# HIT domain-containing protein from Xanthomonadales: an antibody interface, change by change

## The site and the starting antibody

This site posed a mixed chemical problem. A greasy strand ran through its middle, flanked on one side by a helix bearing arginines and on the other by polar loops with exposed backbone. A binder had to cover the nonpolar part without burying unpaired charge, and still answer the arginines and the loops. The target was a HIT domain-containing protein from Xanthomonadales. Every pose and every binding effect described here was computed from modeled structures, and none has been tested at the bench.

The binder was an antibody Fv, with heavy chain HC and light chain LC. Residues are numbered sequentially along each chain as shown, not by an antibody scheme.

Target: MDANLFALVPTHHYAGIQGNCLVIPRGHYENVLDMPDELGREVFRATRRLAHAMLAAFGCEGISTRQHNGPAGNQDVWHYHLHVFPRYANDGLYGGQKVRYATEERIALAARLRAALP

Starting antibody: VH: DVQLQESGPGLVKPSQSLSLTCSVTGYSYNPFDEDSWIRQFPGNKLEWMGYILDELEIDFNPSLKSRFSITRDTSKNQFFLKLNSVTTEDTATYYCTRDHIFNPDINFWGQGTSVTVSS VL: DIQLTQTTSSLSASLGDRVTISCRASQDIYKNLNWYQQKPDGTVKLLIYYGSKLQSGVPSRFTASGSGRDYSLAISNLEQEDIATYFCQQYLTKPVTFGGGTKLEIK

Computed backbone of the complex, before any changes:
Amino acid sequence: MDANLFALVPTHHYAGIQGNCLVIPRGHYENVLDMPDELGREVFRATRRLAHAMLAAFGCEGISTRQHNGPAGNQDVWHYHLHVFPRYANDGLYGGQKVRYATEERIALAARLRAALP
Amino acid sequence: DVQLQESGPGLVKPSQSLSLTCSVTGYSYNPFDEDSWIRQFPGNKLEWMGYILDELEIDFNPSLKSRFSITRDTSKNQFFLKLNSVTTEDTATYYCTRDHIFNPDINFWGQGTSVTVSS
Amino acid sequence: DIQLTQTTSSLSASLGDRVTISCRASQDIYKNLNWYQQKPDGTVKLLIYYGSKLQSGVPSRFTASGSGRDYSLAISNLEQEDIATYFCQQYLTKPVTFGGGTKLEIK
Repeated sequence: MDANLFALVPTHHYAGIQGNCLVIPRGHYENVLDMPDELGREVFRATRRLAHAMLAAFGCEGISTRQHNGPAGNQDVWHYHLHVFPRYANDGLYGGQKVRYATEERIALAARLRAALP
Repeated sequence: DVQLQESGPGLVKPSQSLSLTCSVTGYSYNPFDEDSWIRQFPGNKLEWMGYILDELEIDFNPSLKSRFSITRDTSKNQFFLKLNSVTTEDTATYYCTRDHIFNPDINFWGQGTSVTVSS
Repeated sequence: DIQLTQTTSSLSASLGDRVTISCRASQDIYKNLNWYQQKPDGTVKLLIYYGSKLQSGVPSRFTASGSGRDYSLAISNLEQEDIATYFCQQYLTKPVTFGGGTKLEIK
């Protein structure tokens, strides 16, 4: 990824939505309100690269992004991060159950995404 | 309770490859953990060599990319460095580290292992 | 790359003293700075994270402050165990970089 960002497959996914990623700045910024504009541009670029990789690697039908900022925005981890989800028709992202990845599954999905990055 | 231990040869000849292992005990692998190699040259200068977070996110100091690699075996709770084509300038103490991108309480360093590159 | 400069490479002080160690970044790092202690035997320990926050288990006589480009570590009531080299480290961007270190000796 870029010098200022990490990307990774987290510990959990929603049922039917394997291969979700986080885009995370190395620097500590509590949420989007603290982010410099320049870093926001880098996050957007990283998200585009991941989205292309998801389309190529998983054959998904769309991409959703999500972030939670502030208590009323459902923020529970106070370091800015952006979720990127590969999406399929009727996959139920909103309201779906969270499932813990098996370690081998998580590692394999991460490797597939890296191989497909443009 | 948590220990990181570097292991590998203490002496390597020029043009050969350096391979080191970091073994972690007392702490189970977590996907948000960042595993890194850092070396300290004679004269105390510290250099970050590179890291692995998972198979999607691996990177290196640009000065080392052509020679350096890092890999991990999460089932053994180990990670590895390989540095190709070493010279006397690679003589250093090599540290492995594990920290967590969200939790600063997770910040562990190995004891360091001295590596000399000499004929 | 972000350079960190610790202009004082060596510092001598007496037991009970207060010393201050400085670190200046080549650009703003938004408090993304750690302080490490390296004992003479080579053992490394995180003291301070995010510019000023005290790591668990570190004595309260260690304090730190700073913002932007300028950061400092203060050690009050110096003890013999504080003989060490102190490094700052930035983690805002890759490559991760360290200051040159400040060696503290007790007279």

In the starting model, HC F32, Y51, L53, L56, I101 and F102 covered the nonpolar surface around target F6, L8, I24 and A110. HC E34 paired with target R26, and HC D54 with target R106. The light chain sat over the target's loops, around A3 and G27 to Y29. Each mutant below is compared with the parent, meaning the best design up to that point.

## CDR-H1 beside T11 and R106

The first mutant carried HC P31E, and its binding to the target was predicted to be weaker than the parent's. In the parent, P31 rested against target T11 and R106. E31 instead hydrogen-bonded to T11, through both its side chain and its backbone, and touched P10. Nearby, HC F32 lost its contacts with P10 and T11. The new polar bonds may not have repaid that lost nonpolar contact. The parent was kept.

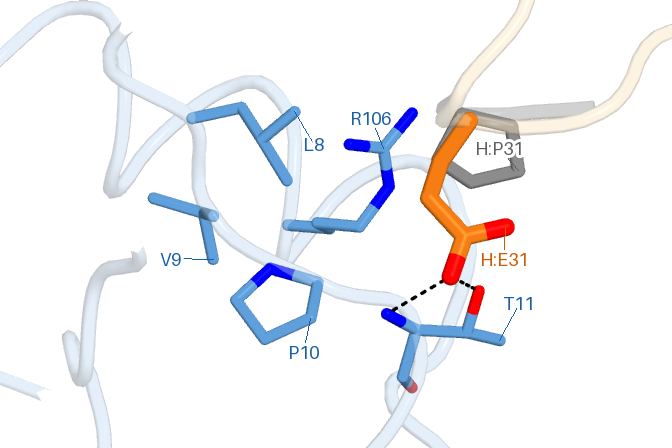
The target bound by the HC P31E mutant, near target L8, V9, P10, T11 and R106, with the old side chain in gray, the new one in orange and target residues in blue. Dashes in these pictures mark polar contacts in a single prediction; the text goes by what most predictions agree on, which may be fewer bonds.

The next mutant combined HC P31E, HC D59N and LC L92Y. As a result of these changes, predicted affinity decreased. E31 made the same bonds to T11, and F32 again lost P10 and T11. Position 59, in CDR-H2, had no steady target contact before or after. In CDR-L3, L92 had lain against target Y29, while Y92 only hovered near N4, R26 and Y29. P31E had already been predicted to weaken binding alone, so the other two changes could not be judged separately. The parent stayed.

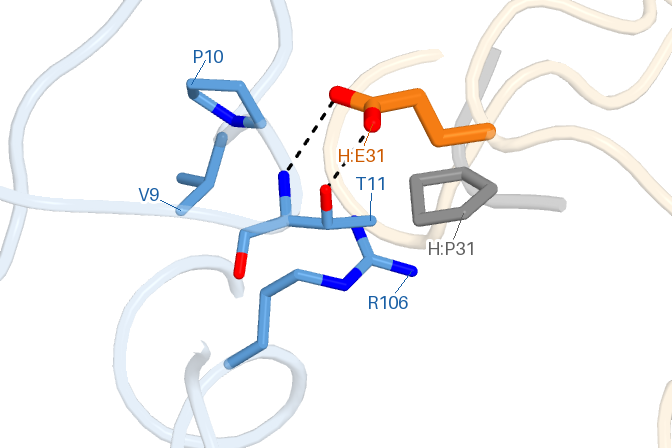
The target bound by the mutant with HC P31E, shown at that change, near target V9, P10, T11 and R106.

## The heavy-chain loops over the nonpolar strand

A third mutant joined HC Y29V, HC P31G and HC F102W to LC N32L. Swapping these in was predicted to leave the antibody a much weaker binder of the target. The mutant's pose was too uncertain to read, so only the parent's contacts can be discussed. Y29 had hydrogen-bonded to target R106, P31 had touched T11 and R106, F102 had filled the space by I24, V77 and H79, and LC N32 had bonded to the backbone of H28. Valine and leucine side chains cannot form hydrogen bonds, which may have contributed, but no single change was isolated. The parent remained.

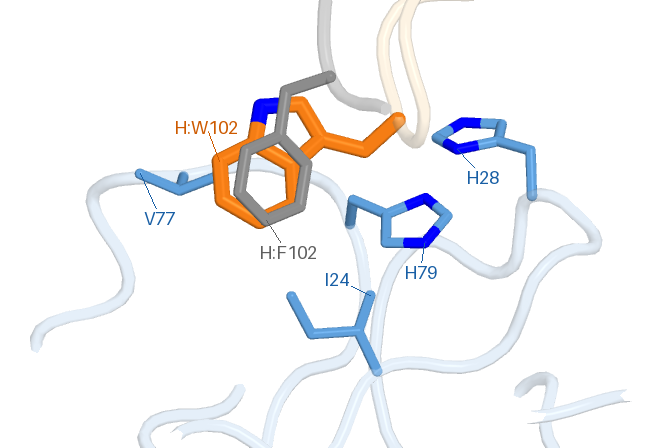
The target bound by the mutant with HC F102W, shown at that change, near target I24, H28, V77 and H79.

Next came HC Y51F, E55D, E57W and F102S. With these in place, the target was predicted to be engaged far worse than by the parent. The pose was again unreliable. In the parent, Y51 and E57 lay against target F6, E55 rested on I107, A110 and A111, and F102 met I24, V77 and H79. Serine is small and polar, so it was probably a poor replacement for a ring in that nonpolar spot, though the other changes may also have mattered. None was carried forward.

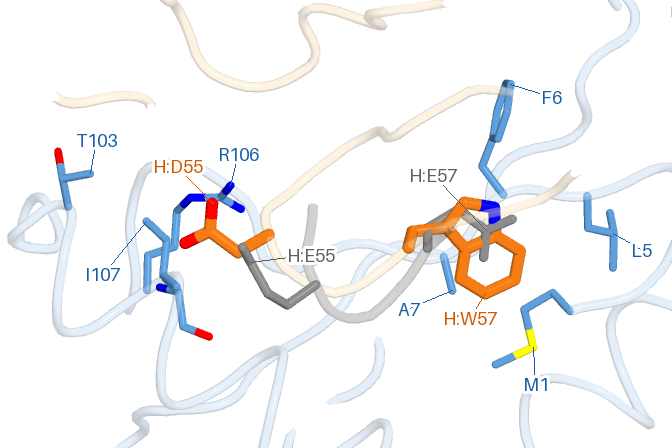
The target bound by the mutant with HC E57W and E55D, laid onto the earlier design's pose, near target M1, L5, F6, A7, T103, R106 and I107.

HC L53D was tried alone. It appeared strongly detrimental to predicted binding. L53, in CDR-H2, had covered target F6 and L8. No trustworthy pose was available for D53, but a negative charge facing two nonpolar side chains would be expected to pay a cost in lost water without gaining a partner. L53 was retained.

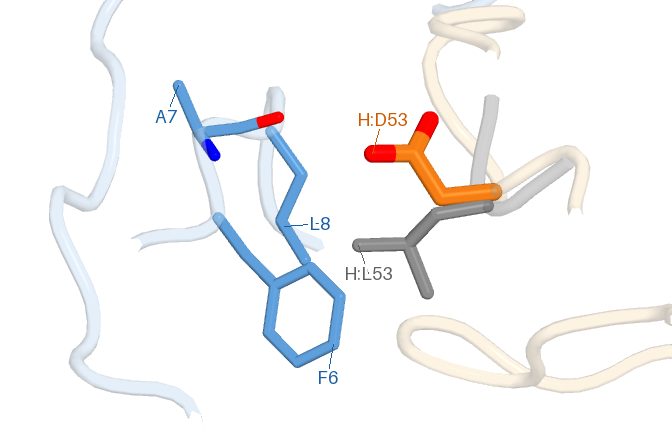
The target bound by the HC L53D mutant, laid onto the earlier design's pose, near target F6, A7 and L8.

## CDR-L3 along the target's loops

The next mutant carried LC Y91F, L92Y and K94P, and its binding to the target was predicted to be weaker than the parent's. F91 settled against target G27, which Y91 had only grazed, and Y92 kept the contact with Y29. K94 had hydrogen-bonded to the backbone of D2 and, backbone to backbone, with A3. P94 kept only a nonpolar contact with A3. Losing those bonds may explain the result, although HC F32, E34 and D54 also lost contacts. The parent was unchanged.

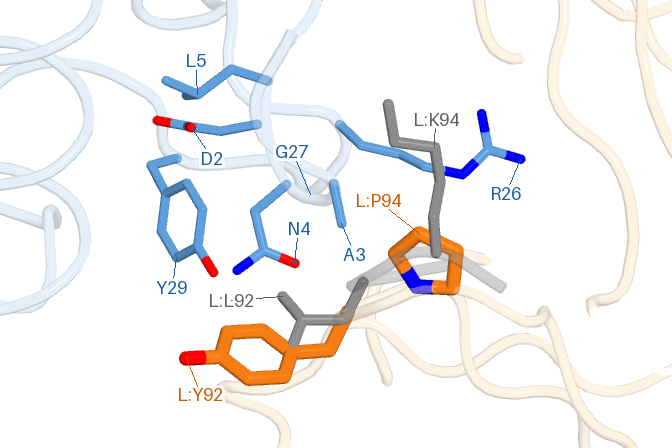
The target bound by the mutant with LC K94P and L92Y, near target D2, A3, N4, L5, R26, G27 and Y29.

## Both chains around F6, A3 and H28

HC E55Y, D59V and I101F were then combined with LC T93Y. As a result, predicted affinity decreased sharply. The parent's E55 had touched target I107, A110 and A111, I101 had covered F6, and LC T93 had hydrogen-bonded to N4 and the backbone of A3. D59 had no steady contact. The mutant's pose could not be trusted, but crowding is a plausible cause, since several side chains became bulkier at once. The parent was kept.

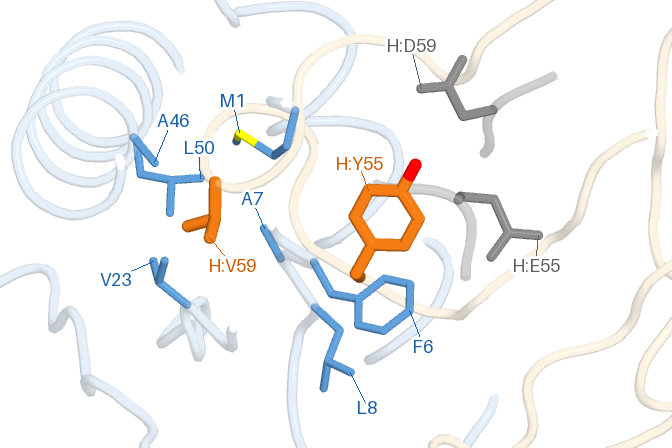
The target bound by the mutant with HC E55Y and D59V, laid onto the earlier design's pose, near target M1, F6, A7, L8, V23, A46 and L50.

Another mutant paired HC I101H with LC Y30W and Y50H. Swapping these in was predicted to leave the antibody a much weaker binder of the target. I101 had covered target F6, LC Y50 had rested on H28, and LC Y30 had only brushed Y29. The new contacts could not be modeled reliably. Histidine is more polar than isoleucine and may have suited F6 less well, but the changes were not separated. None was carried forward.

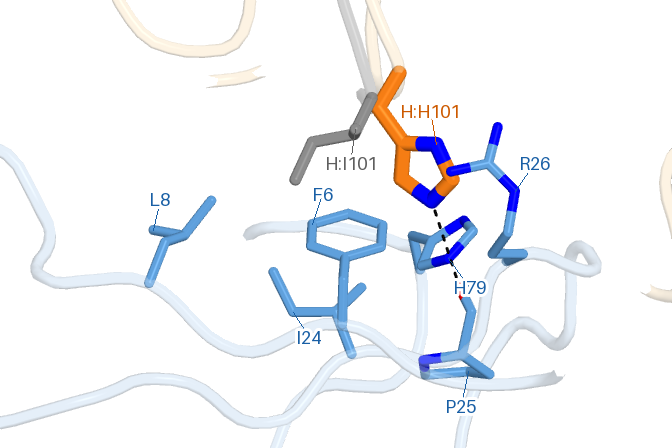
The target bound by the mutant with HC I101H, shown at that change, near target F6, L8, I24, P25, R26 and H79.

The following mutant brought together HC P31E, E57T and D99F with LC Y91F. With these in place, the target was predicted to be engaged better than by the parent. E31 again hydrogen-bonded to T11. T57 exchanged E57's contact with F6 for a hydrogen bond to the backbone of A7, and F91 gained G27. F99, in CDR-H3, made no steady contact. P31E alone had been predicted to weaken binding, so the benefit depended on its companions. Replacing a charge near F6 with uncharged threonine may have helped, but this was not isolated. All four changes entered the new parent.

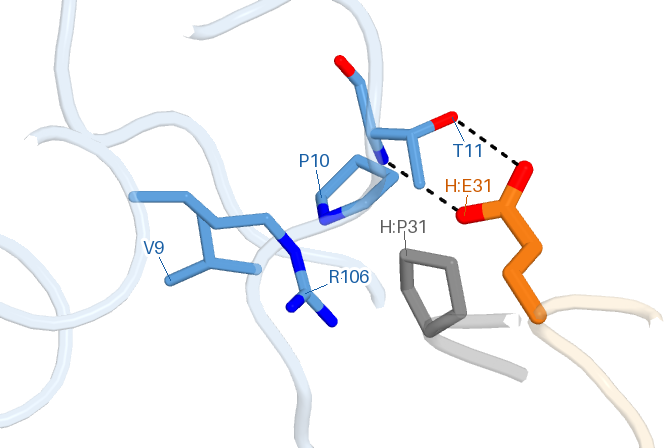
The target bound by the mutant with HC P31E, shown at that change, near target V9, P10, T11 and R106.

## CDR-H1 and CDR-H2 between F6 and R106

HC E31Y, Y51L and L56G came next. Together they appeared detrimental to predicted binding. Y31 touched target T11, R100 and R106 and hydrogen-bonded to R100, while L51 still covered F6. L56 had rested on A110 and A111 and formed a backbone hydrogen bond to R114. G56 kept only a loose approach to R114. Glycine has no side chain to cover a nonpolar surface, a likely part of the loss, though HC E34 also lost its salt bridge with R26. The parent stayed.

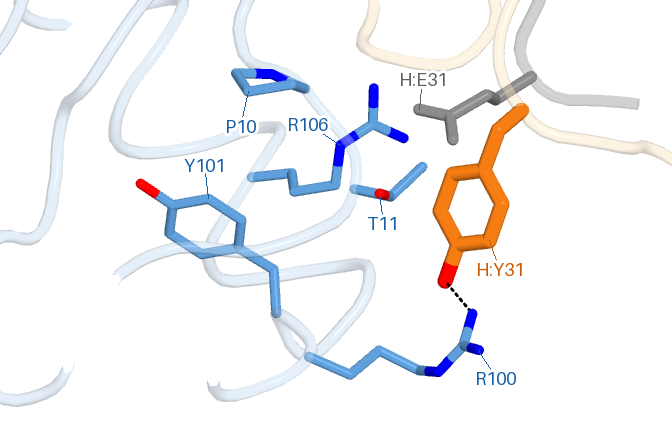
The target bound by the mutant with HC E31Y, shown at that change, near target P10, T11, R100, Y101 and R106.

The next mutant carried HC F32Q, Y51A and E55K, and its binding was predicted to be far weaker than the parent's. F32 had filled the space by target L8 and L22, Y51 had covered F6, and E55 had sat loosely near R106 and I107. No dependable pose showed what replaced them. Exchanging two aromatic rings for a polar and a small side chain probably left the nonpolar surface poorly covered, but K55 may have contributed too. The parent was retained.

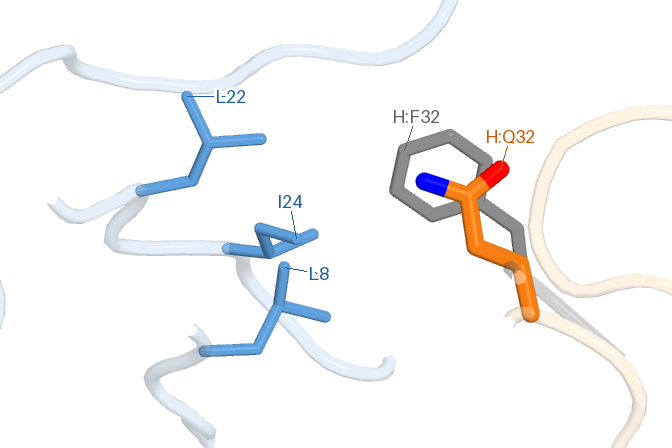
The target bound by the mutant with HC F32Q, shown at that change, near target L8, L22 and I24.

HC D54S was tested alone. As a result of this change, predicted affinity increased. D54 had formed a salt bridge with target R106. S54 gave that up, hydrogen-bonded to the backbone of A7 and rested against L8. HC F32 also reached I24, and L56 reached A7, while some light-chain contacts were lost. A small, uncharged side chain may simply have suited the strand better than a carboxylate. S54 joined the parent.

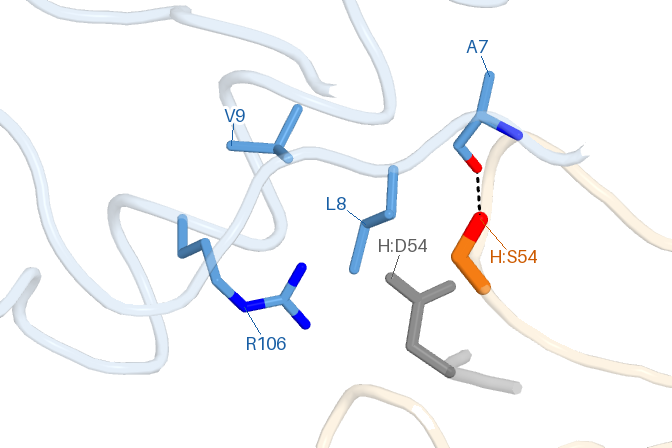
The target bound by the HC D54S mutant, near target A7, L8, V9 and R106.

## CDR-H2 and CDR-L3 at the edges of the site

HC S54Y and E55Y were then combined with LC F91D and L92D. Swapping these in was predicted to leave the antibody a much weaker binder of the target. Y54 lost S54's contacts with A7 and L8. Y55 kept a backbone hydrogen bond to R114 but lost E55's salt bridge with R106. D91 stayed loosely near R26 and G27, and D92 hydrogen-bonded to Y29 where L92 had made nonpolar contact. Tyrosine was perhaps too large for the place serine had filled, though nothing was isolated. The parent remained.

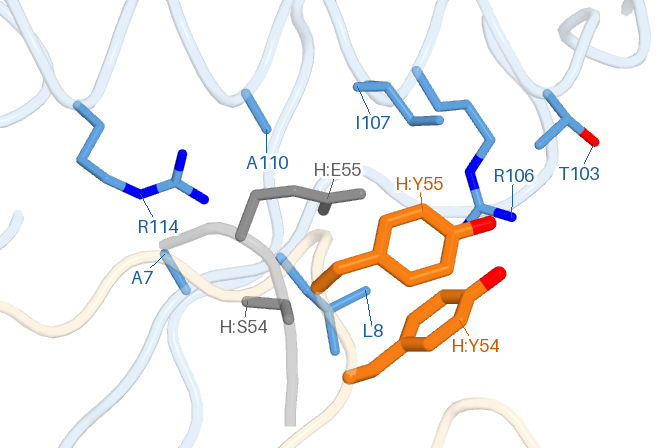
The target bound by the mutant with HC E55Y and S54Y, near target A7, L8, T103, R106, I107, A110 and R114.

LC L92Y, T93G and K94P followed. With these in place, the target was predicted to be engaged better than by the parent. Y92 lay loosely among N4, R26, G27, Y29 and E38, and G93 gave up T93's contact with N4. P94 rested on A3, LC N32 hydrogen-bonded to Y29, and F91 regained G27. In this parent, K94 had only loose contacts near N4 and R26, so proline had little to lose and removed a positive charge near an arginine. That may be why K94P was better tolerated here than in the earlier set. All three changes were adopted.

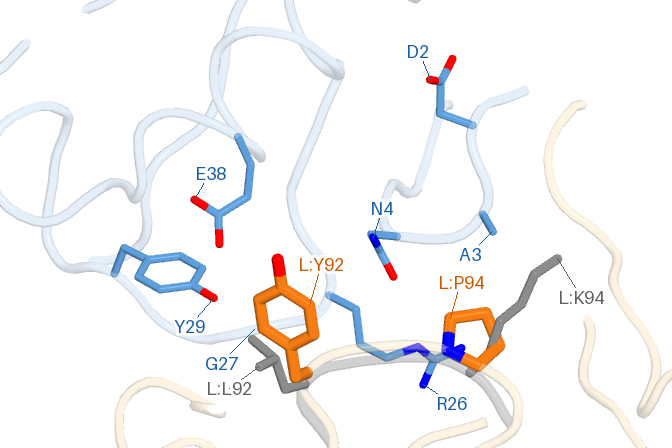
The target bound by the mutant with LC L92Y and K94P, near target D2, A3, N4, R26, G27, Y29 and E38.

LC Y92N was tried alone. It appeared inconsequential for predicted binding. N92 hydrogen-bonded to target Y29, which Y92 had only approached, but LC N32 lost its own bond to Y29 and LC Y50 lost one to H28. These exchanges may have roughly cancelled. Y92 stayed in the parent.

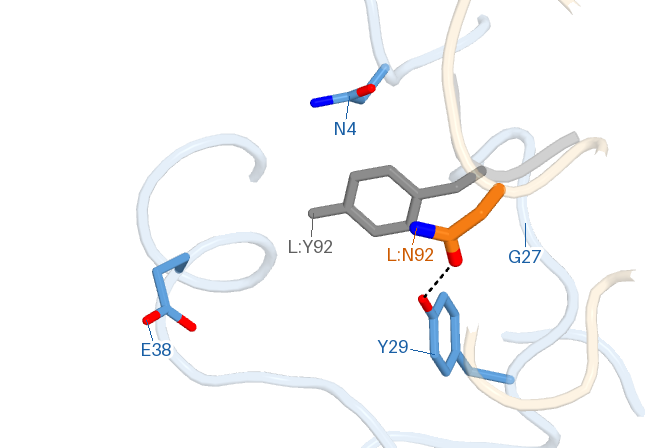
The target bound by the LC Y92N mutant, near target N4, G27, Y29 and E38.

## CDR-H1 against L8, L22 and I24

A further mutant joined HC F32L and D59E to LC P94G, and its binding was predicted to be far weaker than the parent's. F32 had covered target L8, L22 and I24, whereas L32 kept only L8. E59 came loosely near M1 and D2. G94 exchanged P94's contact with A3 for a backbone hydrogen bond, and HC E55 lost its salt bridge with R106. Leucine, smaller than phenylalanine, probably filled the nonpolar space less fully, but the three changes were not separated. The parent was kept.

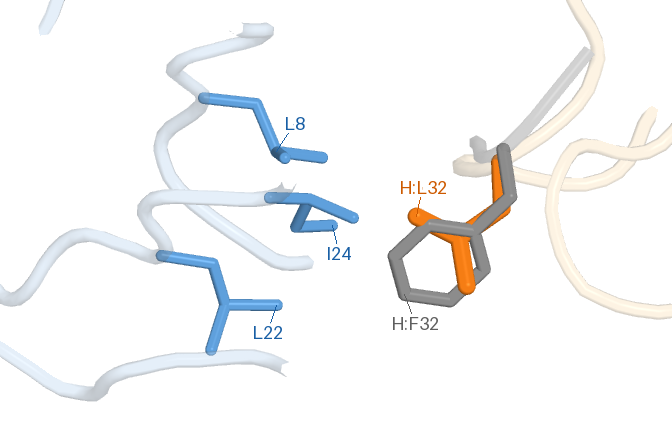
The target bound by the mutant with HC F32L, shown at that change, near target L8, L22 and I24.

The best design overall was therefore the parent that already held LC Y92, G93 and P94. Relative to the start it carried HC P31E, D54S, E57T and D99F, and LC Y91F, L92Y, T93G and K94P. It was predicted to bind far better than the starting antibody.

Final design: VH: DVQLQESGPGLVKPSQSLSLTCSVTGYSYNEFDEDSWIRQFPGNKLEWMGYILSELTIDFNPSLKSRFSITRDTSKNQFFLKLNSVTTEDTATYYCTRFHIFNPDINFWGQGTSVTVSS VL: DIQLTQTTSSLSASLGDRVTISCRASQDIYKNLNWYQQKPDGTVKLLIYYGSKLQSGVPSRFTASGSGRDYSLAISNLEQEDIATYFCQQFYGPPVTFGGGTKLEIK

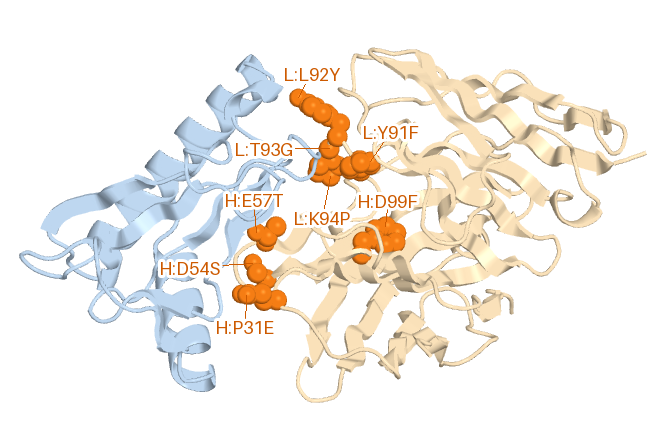
The whole final complex, with the target in pale blue, the antibody in pale orange and the side chains that differ from the start as orange spheres.

## What this target wants from a binder

The predictions favored a nonpolar heavy-chain core over target F6, L8, L22 and I24. L53 had the clearest support, because aspartate there was predicted to be very harmful by itself. Phenylalanine at HC 32 and 102, and isoleucine at 101, were also favored, since every mutant that replaced one was predicted to be much worse, though always alongside other changes. HC Y51 and L56 seemed useful for the same reason, with the same doubt.

Beside the strand, HC 54 favored a small, uncharged side chain that could bond to the backbone of A7, a point supported by D54S alone. T57 made a similar bond, but only in a combination. Near R106, the models favored glutamate at HC 55: aspartate, tyrosine and lysine all appeared in much weaker predicted mutants, none tested singly. HC E34, never varied, paired with R26.

HC 31 depended on context. Glutamate was predicted to be harmful alone, yet it belonged to a favorable set. On the light chain, F91 against G27 and P94 against A3 were part of the best design, but proline's value also seemed to depend on its surroundings. LC 92 accepted tyrosine or asparagine about equally. HC 59 made no steady contact in any readable model, so it offers little guidance.

The predictions gave most reason to avoid charge against F6 and L8, loss of aromatic bulk near I24, and several enlarged side chains at once.